# A minibinder on the surface of a bacterial HMA domain

The binder covered a patch of a bacterial HMA domain-containing protein made up of two loops and the helices beside them. One loop carried an aspartate and a cysteine, and the other a glycine, a tyrosine and a second aspartate.

Target sequence: MLKLKVPDMSCGHCAGTIEKAVKSVDPTARVTVDLGSSTVAVETGADEHAICDVIRSAGYDNEKLAV

Starting binder, 94 residues: SPLAAAVRTPGEADRIDVDRLTDPDDVIDIIHRVRKLDKAAADRFVDRLLDRHSAERLLRIGRRAEERQLEGMAKYAALLLERAEEKAAALANQ

Here is the predicted structure of the unmutated complex.
Amino acid sequence: MLKLKVPDMSCGHCAGTIEKAVKSVDPTARVTVDLGSSTVAVETGADEHAICDVIRSAGYDNEKLAV
Amino acid sequence: SPLAAAVRTPGEADRIDVDRLTDPDDVIDIIHRVRKLDKAAADRFVDRLLDRHSAERLLRIGRRAEERQLEGMAKYAALLLERAEEKAAALANQ
């Protein structure tokens, strides 16, 4: 489970945009967005750096959280 | 876009009159260029668009930004589309 802090996440469209970005790298990933805490949880077998990079390429800075 | 190429500094971006921008591609090109110069300036420029543009104009820009898929722009497309929906809903309640 990859957990990310995504401070620029503010709206429902943001959740969909991040999910689409993640699934462009791993179509089987499970993405959970919590707008209240500005966090994203990703269940993925893909490289974690690739997931972080694709979210950043969508315009969302992010930082991996300690588990 | 020649309009985007003319923006050389964050301060020039801050001085753009967003009400005079009519072509969605020009707006997107400006955001994309300004983002590479100074992300905070791009955020301020987008905030002015969100504030001053009509629901219809924001929708057109947001949809076009989704189509073009420029680096770093999906966040701004999402903001534009949500604001367009908010403004459209506000009009329906008048």

All structures and effects described here came from computational modelling and scoring of the interface, with no experimental measurement.

In the starting model, the binder's helix 6 ran from the target's Ala58 to its His13. The preceding binder loop met target Ser57, and Lys39 of binder helix 4 reached target Asp8. Each mutant carried one substitution and was compared with the parent, the best design up to that point.

## Along helix 6

The first substitution was Glu82 to Arg, at a binder position that rested against target Cys11 and His13. The mutant scored below the parent, and its placement on the target was uncertain. A long cationic side chain may have been a poor match for the start of the His13 helix, where exposed backbone NH groups would tend to repel positive charge.

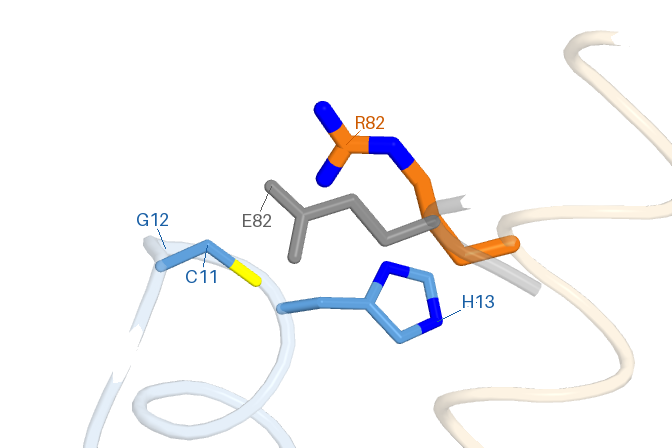
Glu82 to Arg beside target Cys11, Gly12 and His13, with the old side chain in gray, the new one in orange and target residues in blue. Only one of the repeated predictions is pictured each time, with dashes for its possible hydrogen bonds; the text goes by what most predictions agree on, which may be fewer bonds.

Binder Lys75 was changed to Gln. The lysine had formed a salt bridge with target Asp8, lain against Gly59 and Tyr60, and made a backbone hydrogen bond with Ala58. This mutant fell far below the parent, with no reliable binding mode predicted. Glutamine, shorter and neutral, probably could not replace the attraction to Asp8.

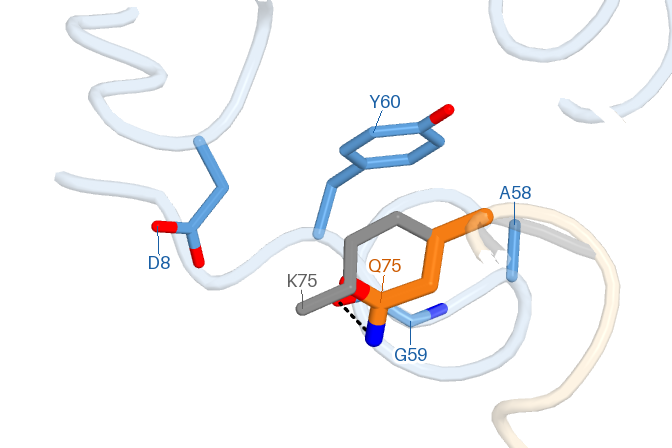
Lys75 to Gln, with target Asp8, Ala58, Gly59 and Tyr60.

Ala74 to Leu altered the neighbouring binder residue, which touched target Ala58 and shared a backbone hydrogen bond with it. It scored above the parent and was carried forward. Leucine kept both interactions and gained no new partner, so the benefit may have come from fuller nonpolar coverage of the same spot.

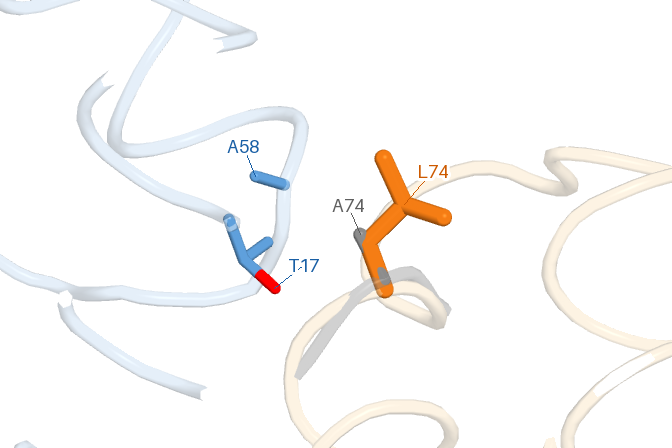
Ala74 to Leu, with target Thr17 and Ala58.

In this new parent, Lys75 to Ala cut back the side chain that spanned target Gly59, Tyr60 and Asp8. The score dropped far below the parent's, and the model no longer settled on a dependable arrangement. Alanine could in principle still make the backbone bond to Ala58, which suggested that the side chain itself mattered.

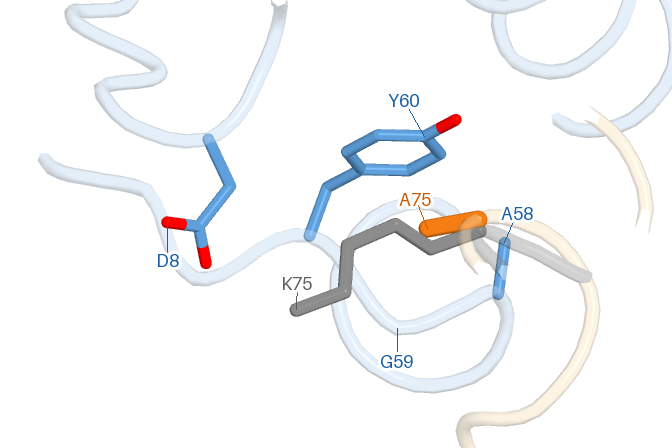
Lys75 to Ala, laid onto the parent's pose, with target Asp8, Ala58, Gly59 and Tyr60.

Lys75 to Arg put a different base in place of the lysine paired with target Asp8. Scoring above the parent, this mutant replaced it. Arginine lay against Asp8, Gly59 and Tyr60, kept the bond to Ala58 and added a hydrogen bond to the Gly59 backbone. The salt bridge was no longer seen, but the charge stayed near Asp8, and the added bond plausibly explained the gain.

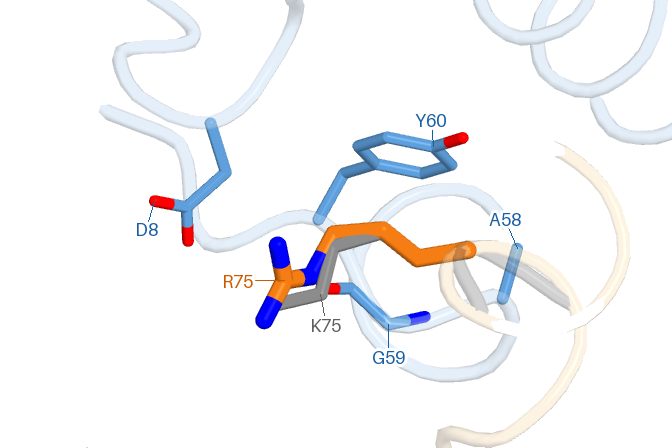
Lys75 to Arg, with target Asp8, Ala58, Gly59 and Tyr60.

Arg75 to Gly then removed the side chain that had touched target Asp8, Gly59 and Tyr60. The result was far below the parent, and no trustworthy complex emerged. Besides giving up charge and contact surface, glycine may have loosened the start of helix 6.

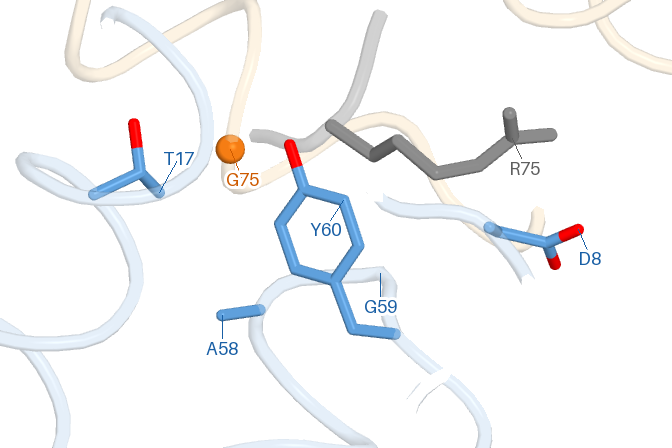
Arg75 to Gly, with target Asp8, Thr17, Ala58, Gly59 and Tyr60.

## Helix 3 and the rim near Gly59

Arg35, in binder helix 3, only grazed target Gly59. With Arg35 to His, the design scored below the parent. Histidine made no consistent contact with the target, though so faint an original contact hardly accounted for the loss.

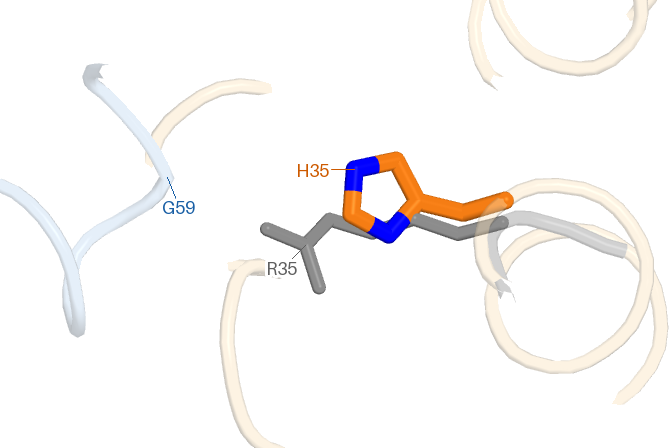
Arg35 to His, with target Gly59.

Arg35 to Gln exchanged the same marginal neighbour of Gly59 for an amide. It too came in below the parent and lacked a persistent target contact. Both replacements were shorter and largely or wholly uncharged, so arginine may have offered longer-range attraction to the target's aspartates, or supported the binder's own fold.

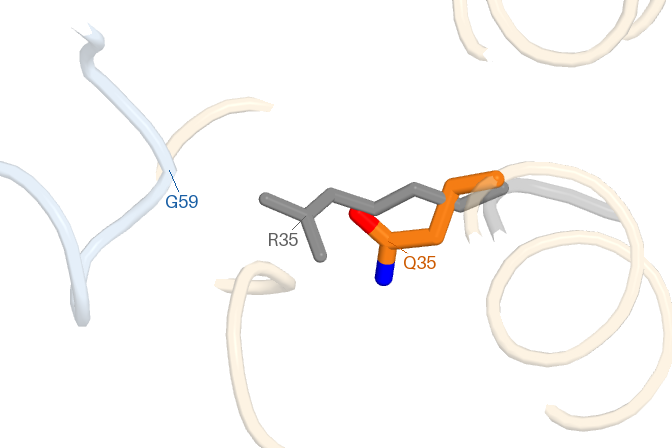
Arg35 to Gln, with target Gly59.

## The Cys11 and His13 corner

Glu82 to Trp returned to the binder residue over target Cys11 and His13, which in the current parent also hydrogen-bonded to the backbone of Gly12 and His13. The mutant scored above the parent and took its place. Tryptophan gave up those bonds but lay across Cys11, Gly12 and His13, while binder Leu79 came into contact with Cys11. Glycine leaves the backbone exposed, and a broad, flat ring probably fitted that surface well.

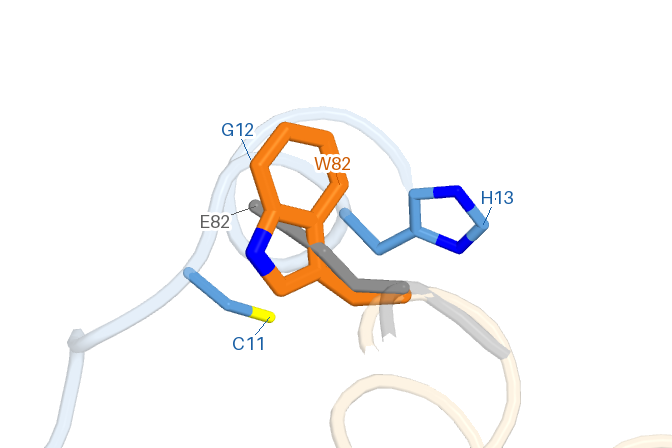
Glu82 to Trp, with target Cys11, Gly12 and His13.

Binder Leu81, which just brushed target His13, was changed to Ile. The score was about level with the parent's, and leucine was retained. Isoleucine touched His13 just as lightly, suggesting that this peripheral position was indifferent to the branching of the side chain.

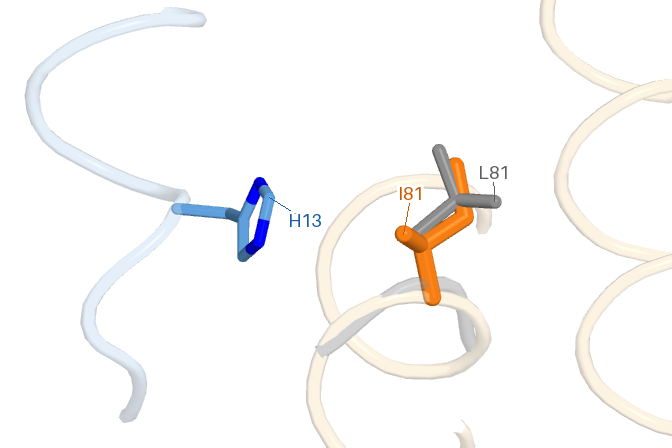
Leu81 to Ile, with target His13.

## Around Asp8 and Asp61

Lys39 to Val replaced a binder residue that by now formed salt bridges with both target Asp8 and Asp61. This mutant scored far below the parent. Valine had no lasting contact with the target, presumably because it had neither the reach nor the charge to engage the carboxylates.

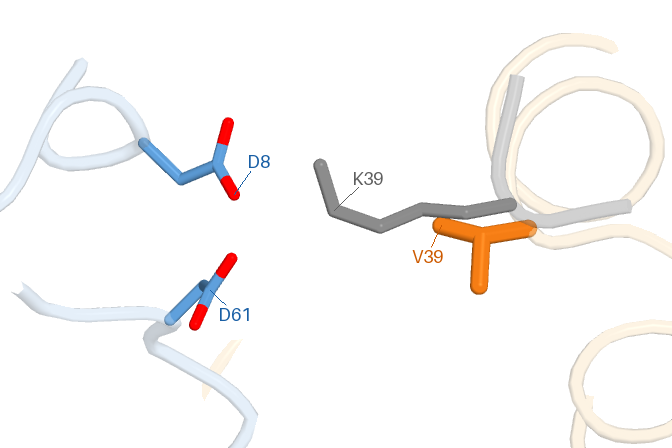
Lys39 to Val, with target Asp8 and Asp61.

Arg75 to Met placed a long, neutral chain where arginine had met target Asp8, Gly59 and Tyr60. The design ended far below the parent, with its docking left in doubt. Length and flexibility were apparently insufficient without a positive charge or a side-chain hydrogen-bond donor.

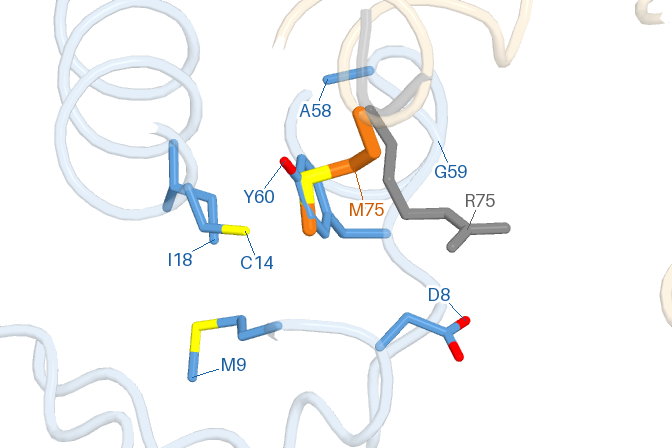
Arg75 to Met, laid onto the parent's pose, with target Asp8, Met9, Cys14, Ile18, Ala58, Gly59 and Tyr60.

Lys39 to Ile substituted a branched hydrocarbon for the binder's link to Asp8 and Asp61. Its score lay far below the parent's, and the predicted complex was unreliable. As with valine, the two acids were probably left without a countercharge between them.

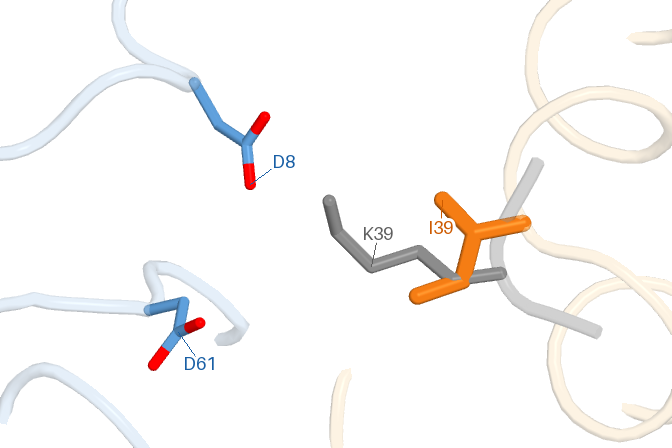
Lys39 to Ile, with target Asp8 and Asp61.

## Over the Cys11 loop

Leu79 to Tyr enlarged the binder side chain that nestled against target Cys11. The mutant scored far below the parent. Tyrosine only skimmed Ser10 and Cys11, so the rigid ring seemed unable to occupy the space that had suited leucine.

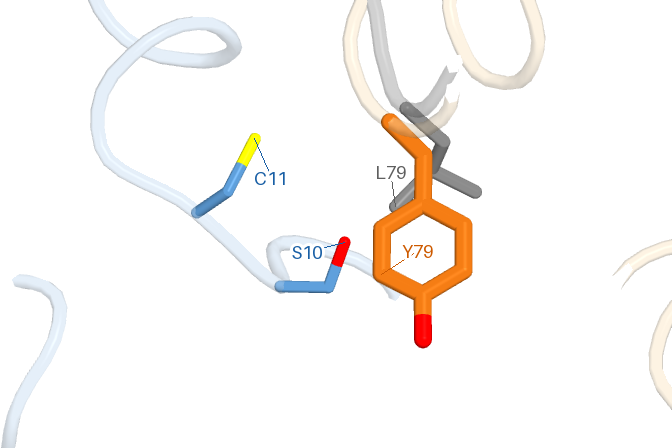
Leu79 to Tyr, with target Ser10 and Cys11.

Trp82 to Tyr changed the binder ring covering target Cys11, Gly12 and His13. Mutant and parent scored about the same, and tryptophan stayed. Tyrosine covered the same residues, which implied that an aromatic face mattered more than the particular ring.

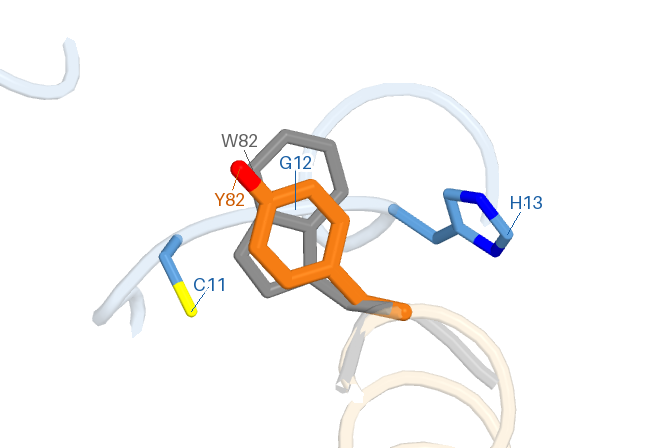
Trp82 to Tyr, with target Cys11, Gly12 and His13.

## The acidic patch and Tyr60

Lys39 to Tyr put a phenol in place of the binder amine that bridged target Asp8 and Asp61. It scored far below the parent. Only a glancing contact with Asp61 remained, and a neutral hydroxyl was evidently a poor stand-in for a charge shared between two acids.

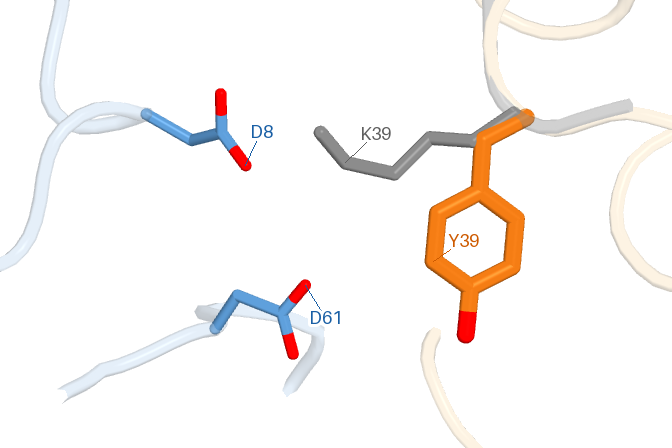
Lys39 to Tyr, with target Asp8 and Asp61.

Arg75 to Tyr replaced the binder side chain lying along target Asp8, Gly59 and Tyr60. The score sank far below the parent's, and the binder could not be placed with confidence. Like every uncharged residue tried here, tyrosine probably failed to complement Asp8, and its bulk may have added to the problem.

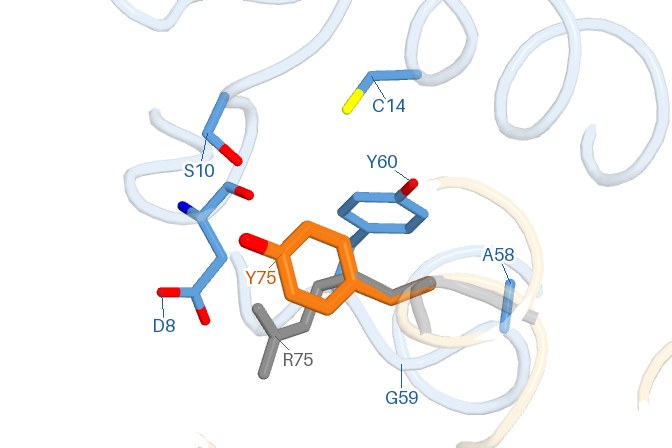
Arg75 to Tyr, laid onto the parent's pose, with target Asp8, Ser10, Cys14, Ala58, Gly59 and Tyr60.

## The assembled interface

The best design combined Ala74 to Leu, Lys75 to Arg and Glu82 to Trp. It scored far above the starting binder, and its interface was predicted with confidence.

Final sequence: SPLAAAVRTPGEADRIDVDRLTDPDDVIDIIHRVRKLDKAAADRFVDRLLDRHSAERLLRIGRRAEERQLEGMLRYAALLLWRAEEKAAALANQ

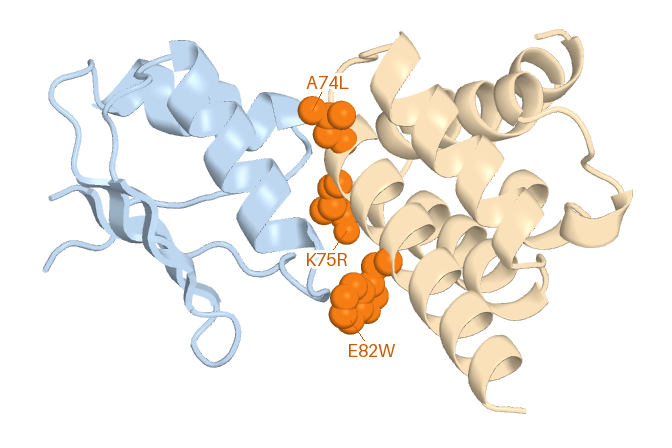
The whole final complex, with the target in pale blue, the binder in pale orange and the side chains that differ from the start as orange spheres.

The predictions favored two positive charges facing the target's acidic patch. Binder Lys39 bridged Asp8 and Asp61, while position 75 needed a long basic side chain along Asp8, Gly59 and Tyr60, with arginine preferred to lysine. Every neutral replacement tried at either position was heavily penalized. At the rim, Arg35 was preferred to histidine or glutamine.

Elsewhere the models favored close packing: leucine at binder position 74 against target Ala58, leucine at 79 against Cys11, and tryptophan or tyrosine at 82 across Cys11, Gly12 and His13. Position 81 accepted leucine or isoleucine. Binder Glu71 and Gly72 at target Ser57, and Ala78 and Glu85 at His13, completed the interface but were never varied. The predictions argued against tyrosine at 79, arginine at 82 and, above all, the loss of positive charge at 39 or 75.